Side-chain substitutions in a minibinder against a Legionellales HAD family hydrolase

The target is a HAD family hydrolase from Legionellales, or possibly one domain of it.

Target sequence: MLAYTLKNLFKFRSELRGITKNKQHCYSTVLSINPEALKSEGIRILALDFDGVLNIHNASHVTPSVLAWMKQCCDVFEEKNLYLHSNNNLDKRLRFLKRHFPDMQILNPNKKKPYPDGLQSITQQTQIPPDQIALVDDRLLTGMLAATQAGCYGVYITQPFCDFEHSPFYETAFWLLRKLEYFLLW

Starting binder sequence: MLENPTIEDLRELEAFAERMEEAAYEYTGGRMSEGRRRALRAWVFLMAYLEAYDEARMEAELEELRQ

Predicted starting complex, target first:
């Protein structure tokens, strides 16, 4: 995974930089994303990371505001066209999501992000062109790289949900990873 | 993730990150700035630390990058 990530970073560095500079691709949190606007851009399928995107790292649930946003996404895209694409599929989290969104799809590819395999399986399953699939993720060298390789629409979260009070080590490490990933594009 | 890393664990991760950076530098034909090289070492260290240390996996990553 590390060697694969580095080789593809060098190959797709320009495209990744382009995502970070384009306001239509960058949002502070998911609550800033208007699902109707994404649909009007031609998006038919929404793939969602969880950690940092829907809640803090390792959370098993989402907040009421994120839940309301996800219900809005279901109204716009239909529940069956929402996919969870996380490298960290916790059982309690999957049960929570299944209870609230029984038709939401859960990706469990053999190769995790940054490999494009999960996103490519959506195209294979639905026959929807990859440029009509959006991936919402807070990591450049996992999510945005996977989306770029798959030819999907990258939606980059710049202020992921965090809990420095209760998990200062994990949050500092991921904060630093995101800064390093941004710096490596230059 | 390593819950309680020893000093030896941290030294092994640092050595791995150095070797990965050297291999990546060669892979790019020597076309990375010193600042970018330092950032890459730090990124590799953190990725390996957070995704759990595994010597066999680390050696496989080095071999793959060198090809």

All structures and binding effects described here are predicted by computation, and none has been measured.

The first step, R36E in the binder's second helix, is predicted to be strongly deleterious. R36 lies near the like charge of target R13, but it also rests against target L184 and hydrogen bonds to the backbone of target W186. Glutamate gives up both contacts for a salt bridge with R13, and binder Y49 loses touch with target F169. Complementary charge apparently does not make up for these losses. The starting design remains the template, the best design so far, on which the next substitution is made and against which it is judged.

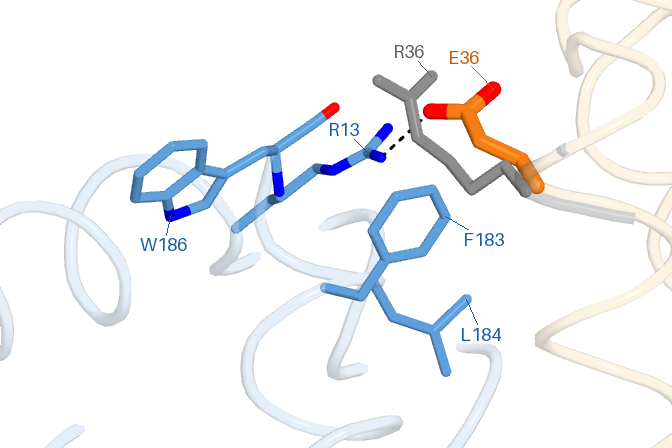
R36E beside target R13, F183, L184 and W186, with the old side chain in gray, the new one in orange and target residues in blue. Only one of the repeated predictions is pictured each time, with dashes for its possible hydrogen bonds; the discussion ignores those that don't recur across predictions.

With L40I, in the same helix, predicted binding is weaker. The leucine lies against target L6, and isoleucine keeps that contact while adding target L184, so the contacts do not explain the result. Isoleucine branches at its beta carbon, which may suit the helix less well.

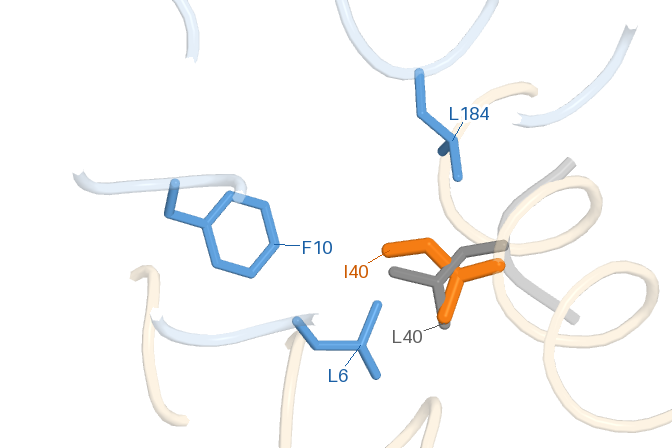
L40I with target L6, F10 and L184.

W43F, also in the second helix, is expected to reduce affinity greatly. The tryptophan sits among target L2, T5, L6, L141, L177, L180, E181 and L184, and hydrogen bonds to E181. Phenylalanine retains much of this packing, but it no longer reaches L2 or T5 and has no ring NH to donate. The site seems to need the size of the indole, its hydrogen bond, or both.

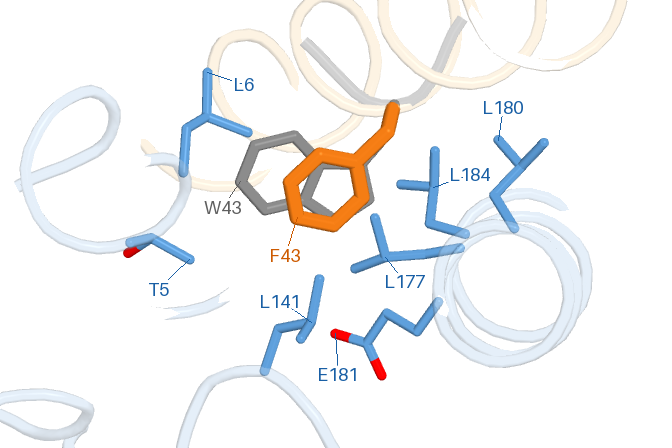
W43F among target T5, L6, L141, L177, L180, E181 and L184.

Q67S, at the binder's C-terminus, is predicted to be beneficial. Glutamine and serine alike only graze target K7, so the local contacts offer no explanation. Elsewhere, binder Y53 comes to rest on target L2 and binder L65 on target A3, suggesting an indirect effect on how the binder sits against the target's N-terminal helix. The design with S67 becomes the template.

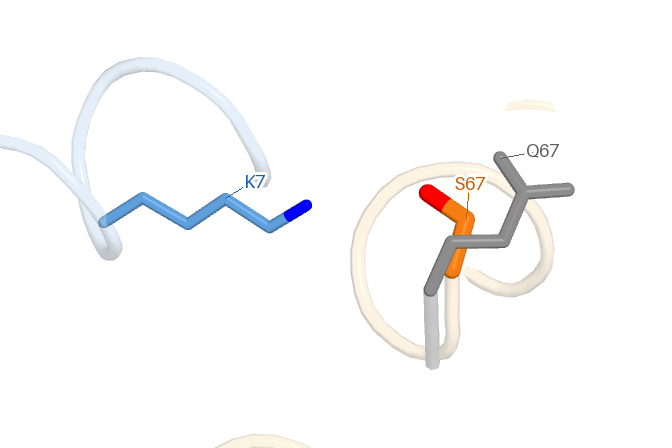
Q67S near target K7.

L40I is then made on this template, and predicted binding is much weaker. Here leucine touches target L6 and F10, and isoleucine keeps both and again adds L184. Other contacts rearrange: binder Y53 trades target L2 for Y170, and binder E61 loses its hydrogen bond to the backbone of target M1. The cost may lie in how the branched side chain seats the helix.

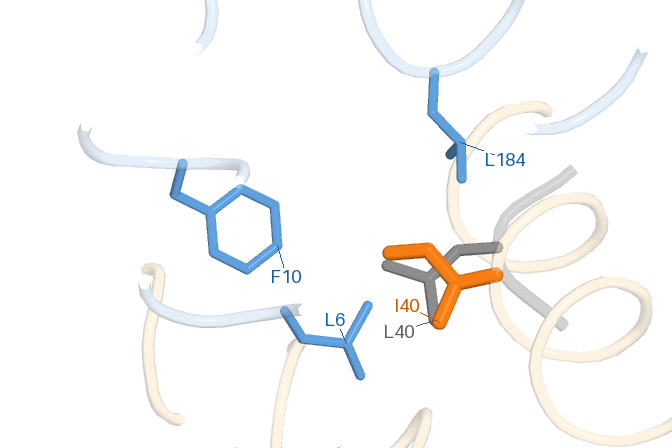
L40I in the S67 background, with target L6, F10 and L184.

Repeating W43F in the presence of S67 is predicted to be highly deleterious. As before, the smaller ring loses target L2 and T5 and the hydrogen bond to target E181, while binder A39 parts from target L184. The same losses on a different template support the inference that aromatic character alone is insufficient here.

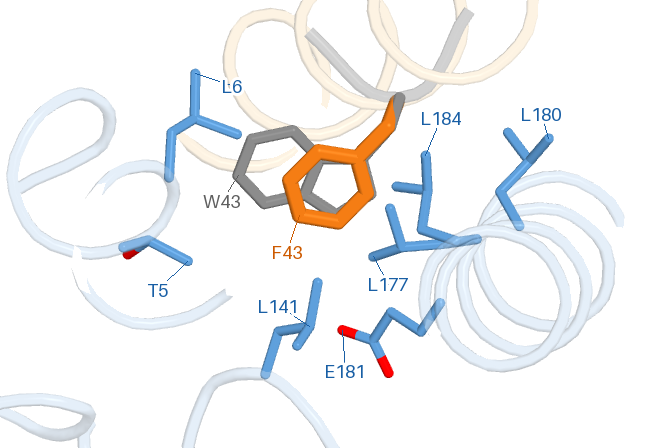
W43F in the S67 background, with target T5, L6, L141, L177, L180, E181 and L184.

L50Q, further along the second helix, is expected to reduce affinity sharply. Leucine fits against target Y170, A173 and F174. Glutamine stays on Y170 and hydrogen bonds to it and to target R139, but leaves A173 and F174. The whole binder shifts, drawing its A24 and Y27 away from target F10. The new polar bonds appear to be a poor exchange for nonpolar packing that holds the helix in place.

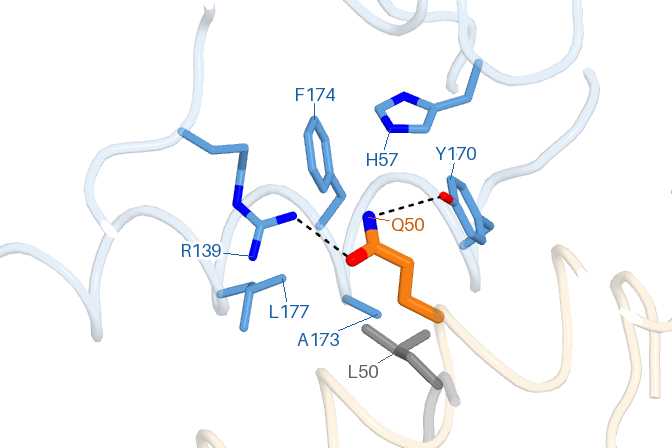
L50Q with target H57, R139, Y170, A173, F174 and L177.

For R36M, predicted binding is stronger. Methionine gives up the arginine's contacts with target L184 and W186 and lies against target F10 and R13, with no charge to repel the latter. Glutamate also removed that repulsion and fared badly, so the gain probably owes something to a flexible, nonpolar side chain that can cover the F10 ring. M36 joins S67 in the template.

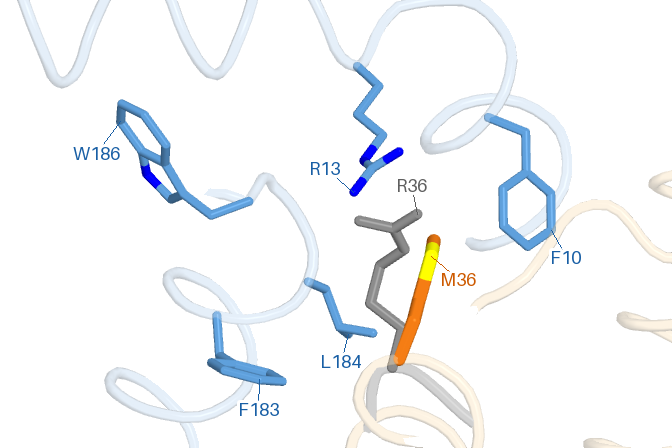
R36M with target F10, R13, F183, L184 and W186.

E12R, in the binder's first helix, is predicted to be neutral. Neither side chain makes lasting contact with the target, which probably explains why a charge reversal is tolerated. Binder L50 loses its contact with target A173 at no evident cost, and the template keeps E12.

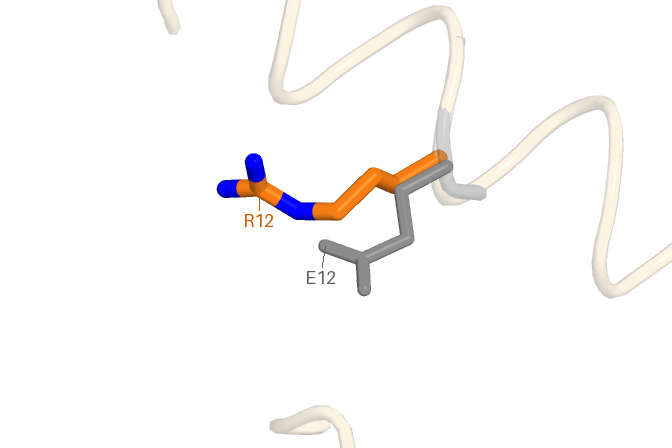
E12R, with no target residue close enough to be drawn.

When L40I is introduced alongside M36 and S67, predicted binding is far weaker. Both isomers touch only target L6, but their neighbors in the binder change: M32 leaves target F10, M36 leaves target R13 and W43 leaves target L180. Since isoleucine fares worse on every template tried while always keeping L6, side-chain shape seems to matter here beyond hydrophobicity.

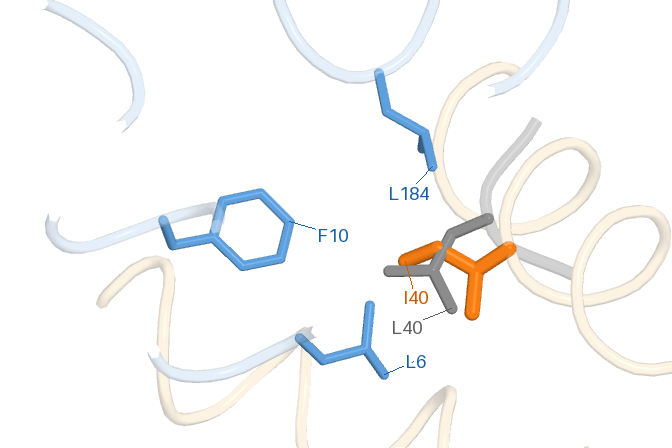
L40I in the M36 and S67 background, with target L6, F10 and L184.

M32L, in the loop leading into the second helix, is predicted to be strongly deleterious. Methionine reaches target F10, whereas the shorter, branched leucine finds no stable partner. Binder M36 also loses target R13, and binder W43 loses both target L180 and its hydrogen bond to E181. The reach of methionine may help to secure this end of the helix.

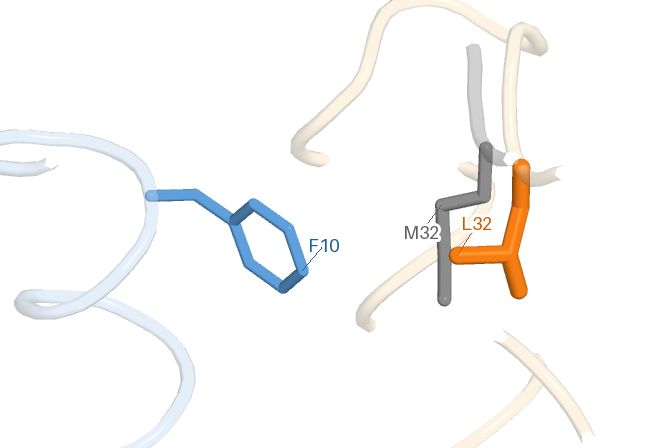
M32L near target F10.

M58Q, in the binder's third helix, is expected to reduce affinity substantially. The methionine has no persistent target contact, while glutamine gains a hydrogen bond to target N88. Meanwhile binder M36 comes off target F10, binder Y53 comes off target L2, and binder E61 loses its bond to the backbone of target M1. The new interaction may pull the binder from a better arrangement, or methionine may support the binder's own fold.

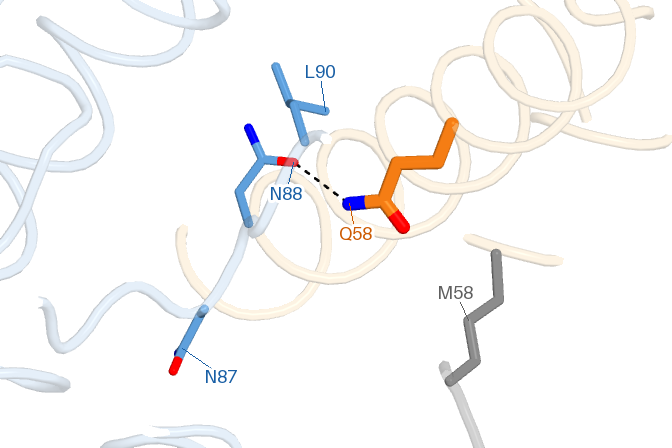
M58Q with target N87, N88 and L90, the old binder laid onto the new pose.

M1P, at the binder's N-terminus, leaves predicted binding essentially unchanged. Proline leans on target Y170 just as methionine does, although binder L50 slips off target A173. This peripheral contact seems to accept either nonpolar side chain, and the substitution is not carried forward.

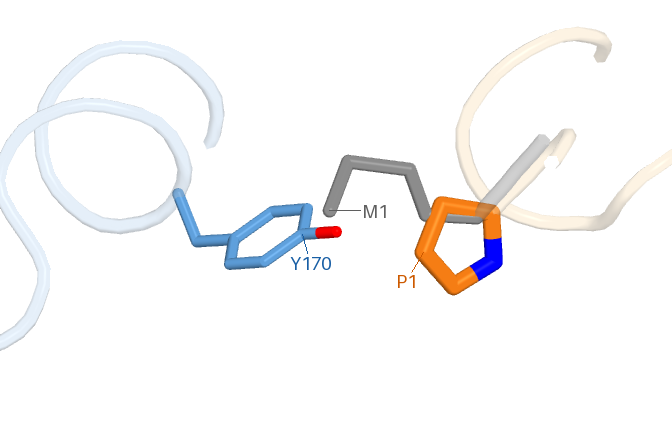
M1P beside target Y170.

The effect of A52G, in the binder loop after the second helix, is predicted to be neutral. Neither residue engages the target consistently, and the other contacts stay as they were. The loop apparently tolerates the added flexibility of glycine, but the template retains alanine.

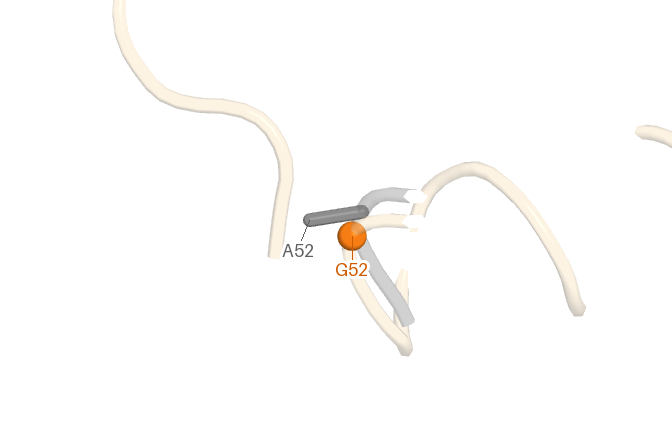
A52G, with no target residue near enough to be shown.

With M47D, in the second helix, predicted binding is much weaker. Methionine bridges target L2 and L177. Aspartate keeps L2 and forms a salt bridge with target R139, but loses L177, and binder A24 and Y53 lose target F10 and L2, respectively. A carboxylate beside these leucines probably pays a desolvation cost that the ion pair cannot recover.

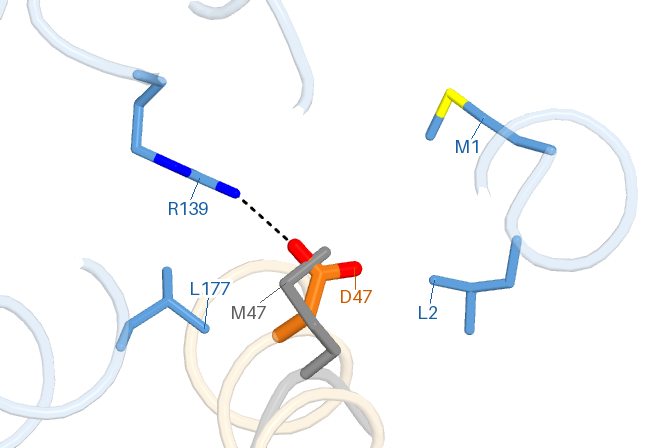
M47D with target M1, L2, R139 and L177.

E18A, in the first helix, is not expected to alter affinity appreciably. Neither glutamate nor alanine has a regular partner on the target, so removing the charge takes nothing from the interface. Binder L40 picks up target F10 without apparent benefit, and the template is unchanged.

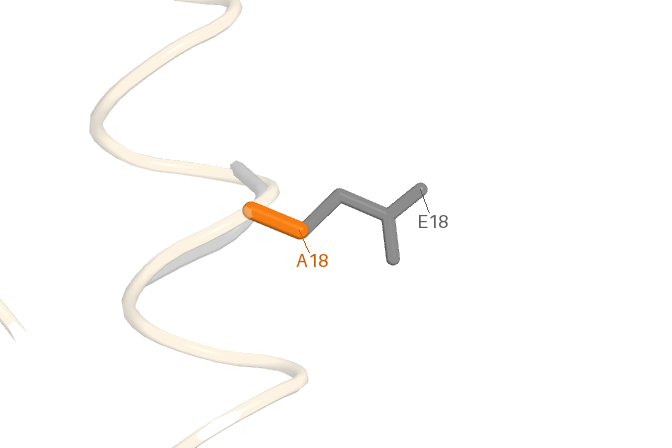
E18A, with no target residue within drawing range.

L50H is predicted to be highly deleterious. In this template the leucine contacts target A173 and F174. Histidine keeps F174, adds target L177 and Y170, and hydrogen bonds to Y170, but loses A173. As with glutamine, the binder moves, and its A24, Y27 and M36 all leave target F10. A polar ring may fit here only by displacing packing at the other end of the interface.

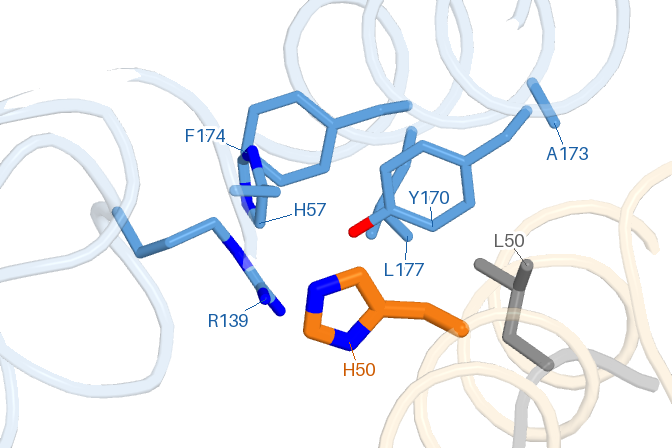
L50H with target H57, R139, Y170, A173, F174 and L177.

L50K is expected to reduce affinity by a wide margin. Lysine retains target F174, loses A173 and brings a positive charge close to target R139. The binder again shifts, its M32 leaving target F10 and its W43 losing the hydrogen bond to target E181. Repulsion may contribute, but glutamine and histidine also fare poorly, so the likelier common cause is the loss of a compact nonpolar fit against A173.

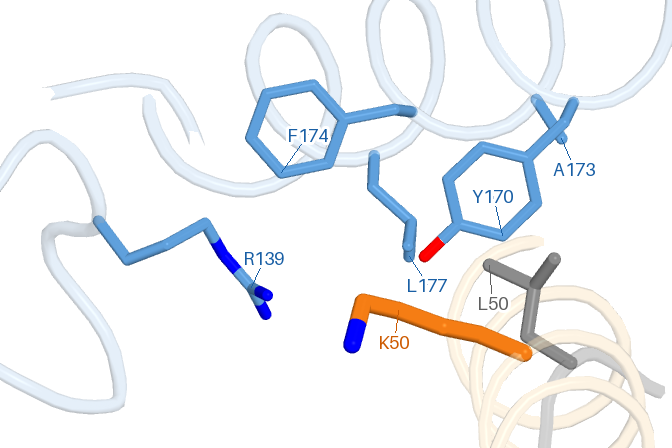
L50K with target R139, Y170, A173, F174 and L177.

The best design overall carries R36M and Q67S. Its predicted binding is much stronger than that of the starting design, and its interface is modelled with confidence.

Final binder sequence: MLENPTIEDLRELEAFAERMEEAAYEYTGGRMSEGMRRALRAWVFLMAYLEAYDEARMEAELEELRS

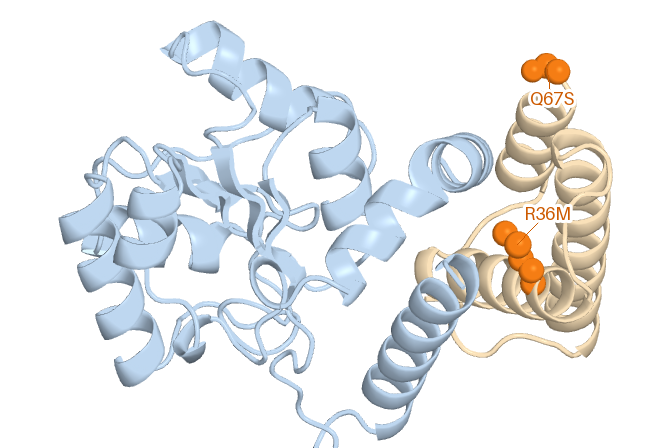
The final complex, with the target in pale blue, the binder in pale orange and the side chains that differ from the start as orange spheres.

The predictions favor a binder that lays a largely nonpolar helix against the target's N-terminal helix and the helix running from Y170 to L184. At its center they favor tryptophan at binder position 43, packed among the target's leucines and hydrogen bonded to target E181. The same helix does best with leucine at 40 against target L6, methionine at 47 across target L2 and L177, and leucine at 50 on target A173 and F174. Around target F10, long, flexible methionines are preferred at binder positions 32 and 36.

Binder A24, Y27 and T28 also cover target F10, binder F16 and M20 meet target L2, and binder E61 hydrogen bonds to the backbone of target M1, L2 and A3, although none of these positions was varied. Away from the main interface, the predictions favor serine at binder position 67 and methionine at 58, for reasons that are less clear, and are indifferent to the substitutions tried at 1, 12, 18 and 52.

The changes to avoid, on this computed evidence, are polar or charged replacements at binder positions 47 and 50, glutamate at 36, and the seemingly conservative exchanges M32L, L40I and W43F. New salt bridges or hydrogen bonds to target R13, N88, R139 or Y170 do not improve predicted binding in these variants, where they come at the expense of nonpolar packing.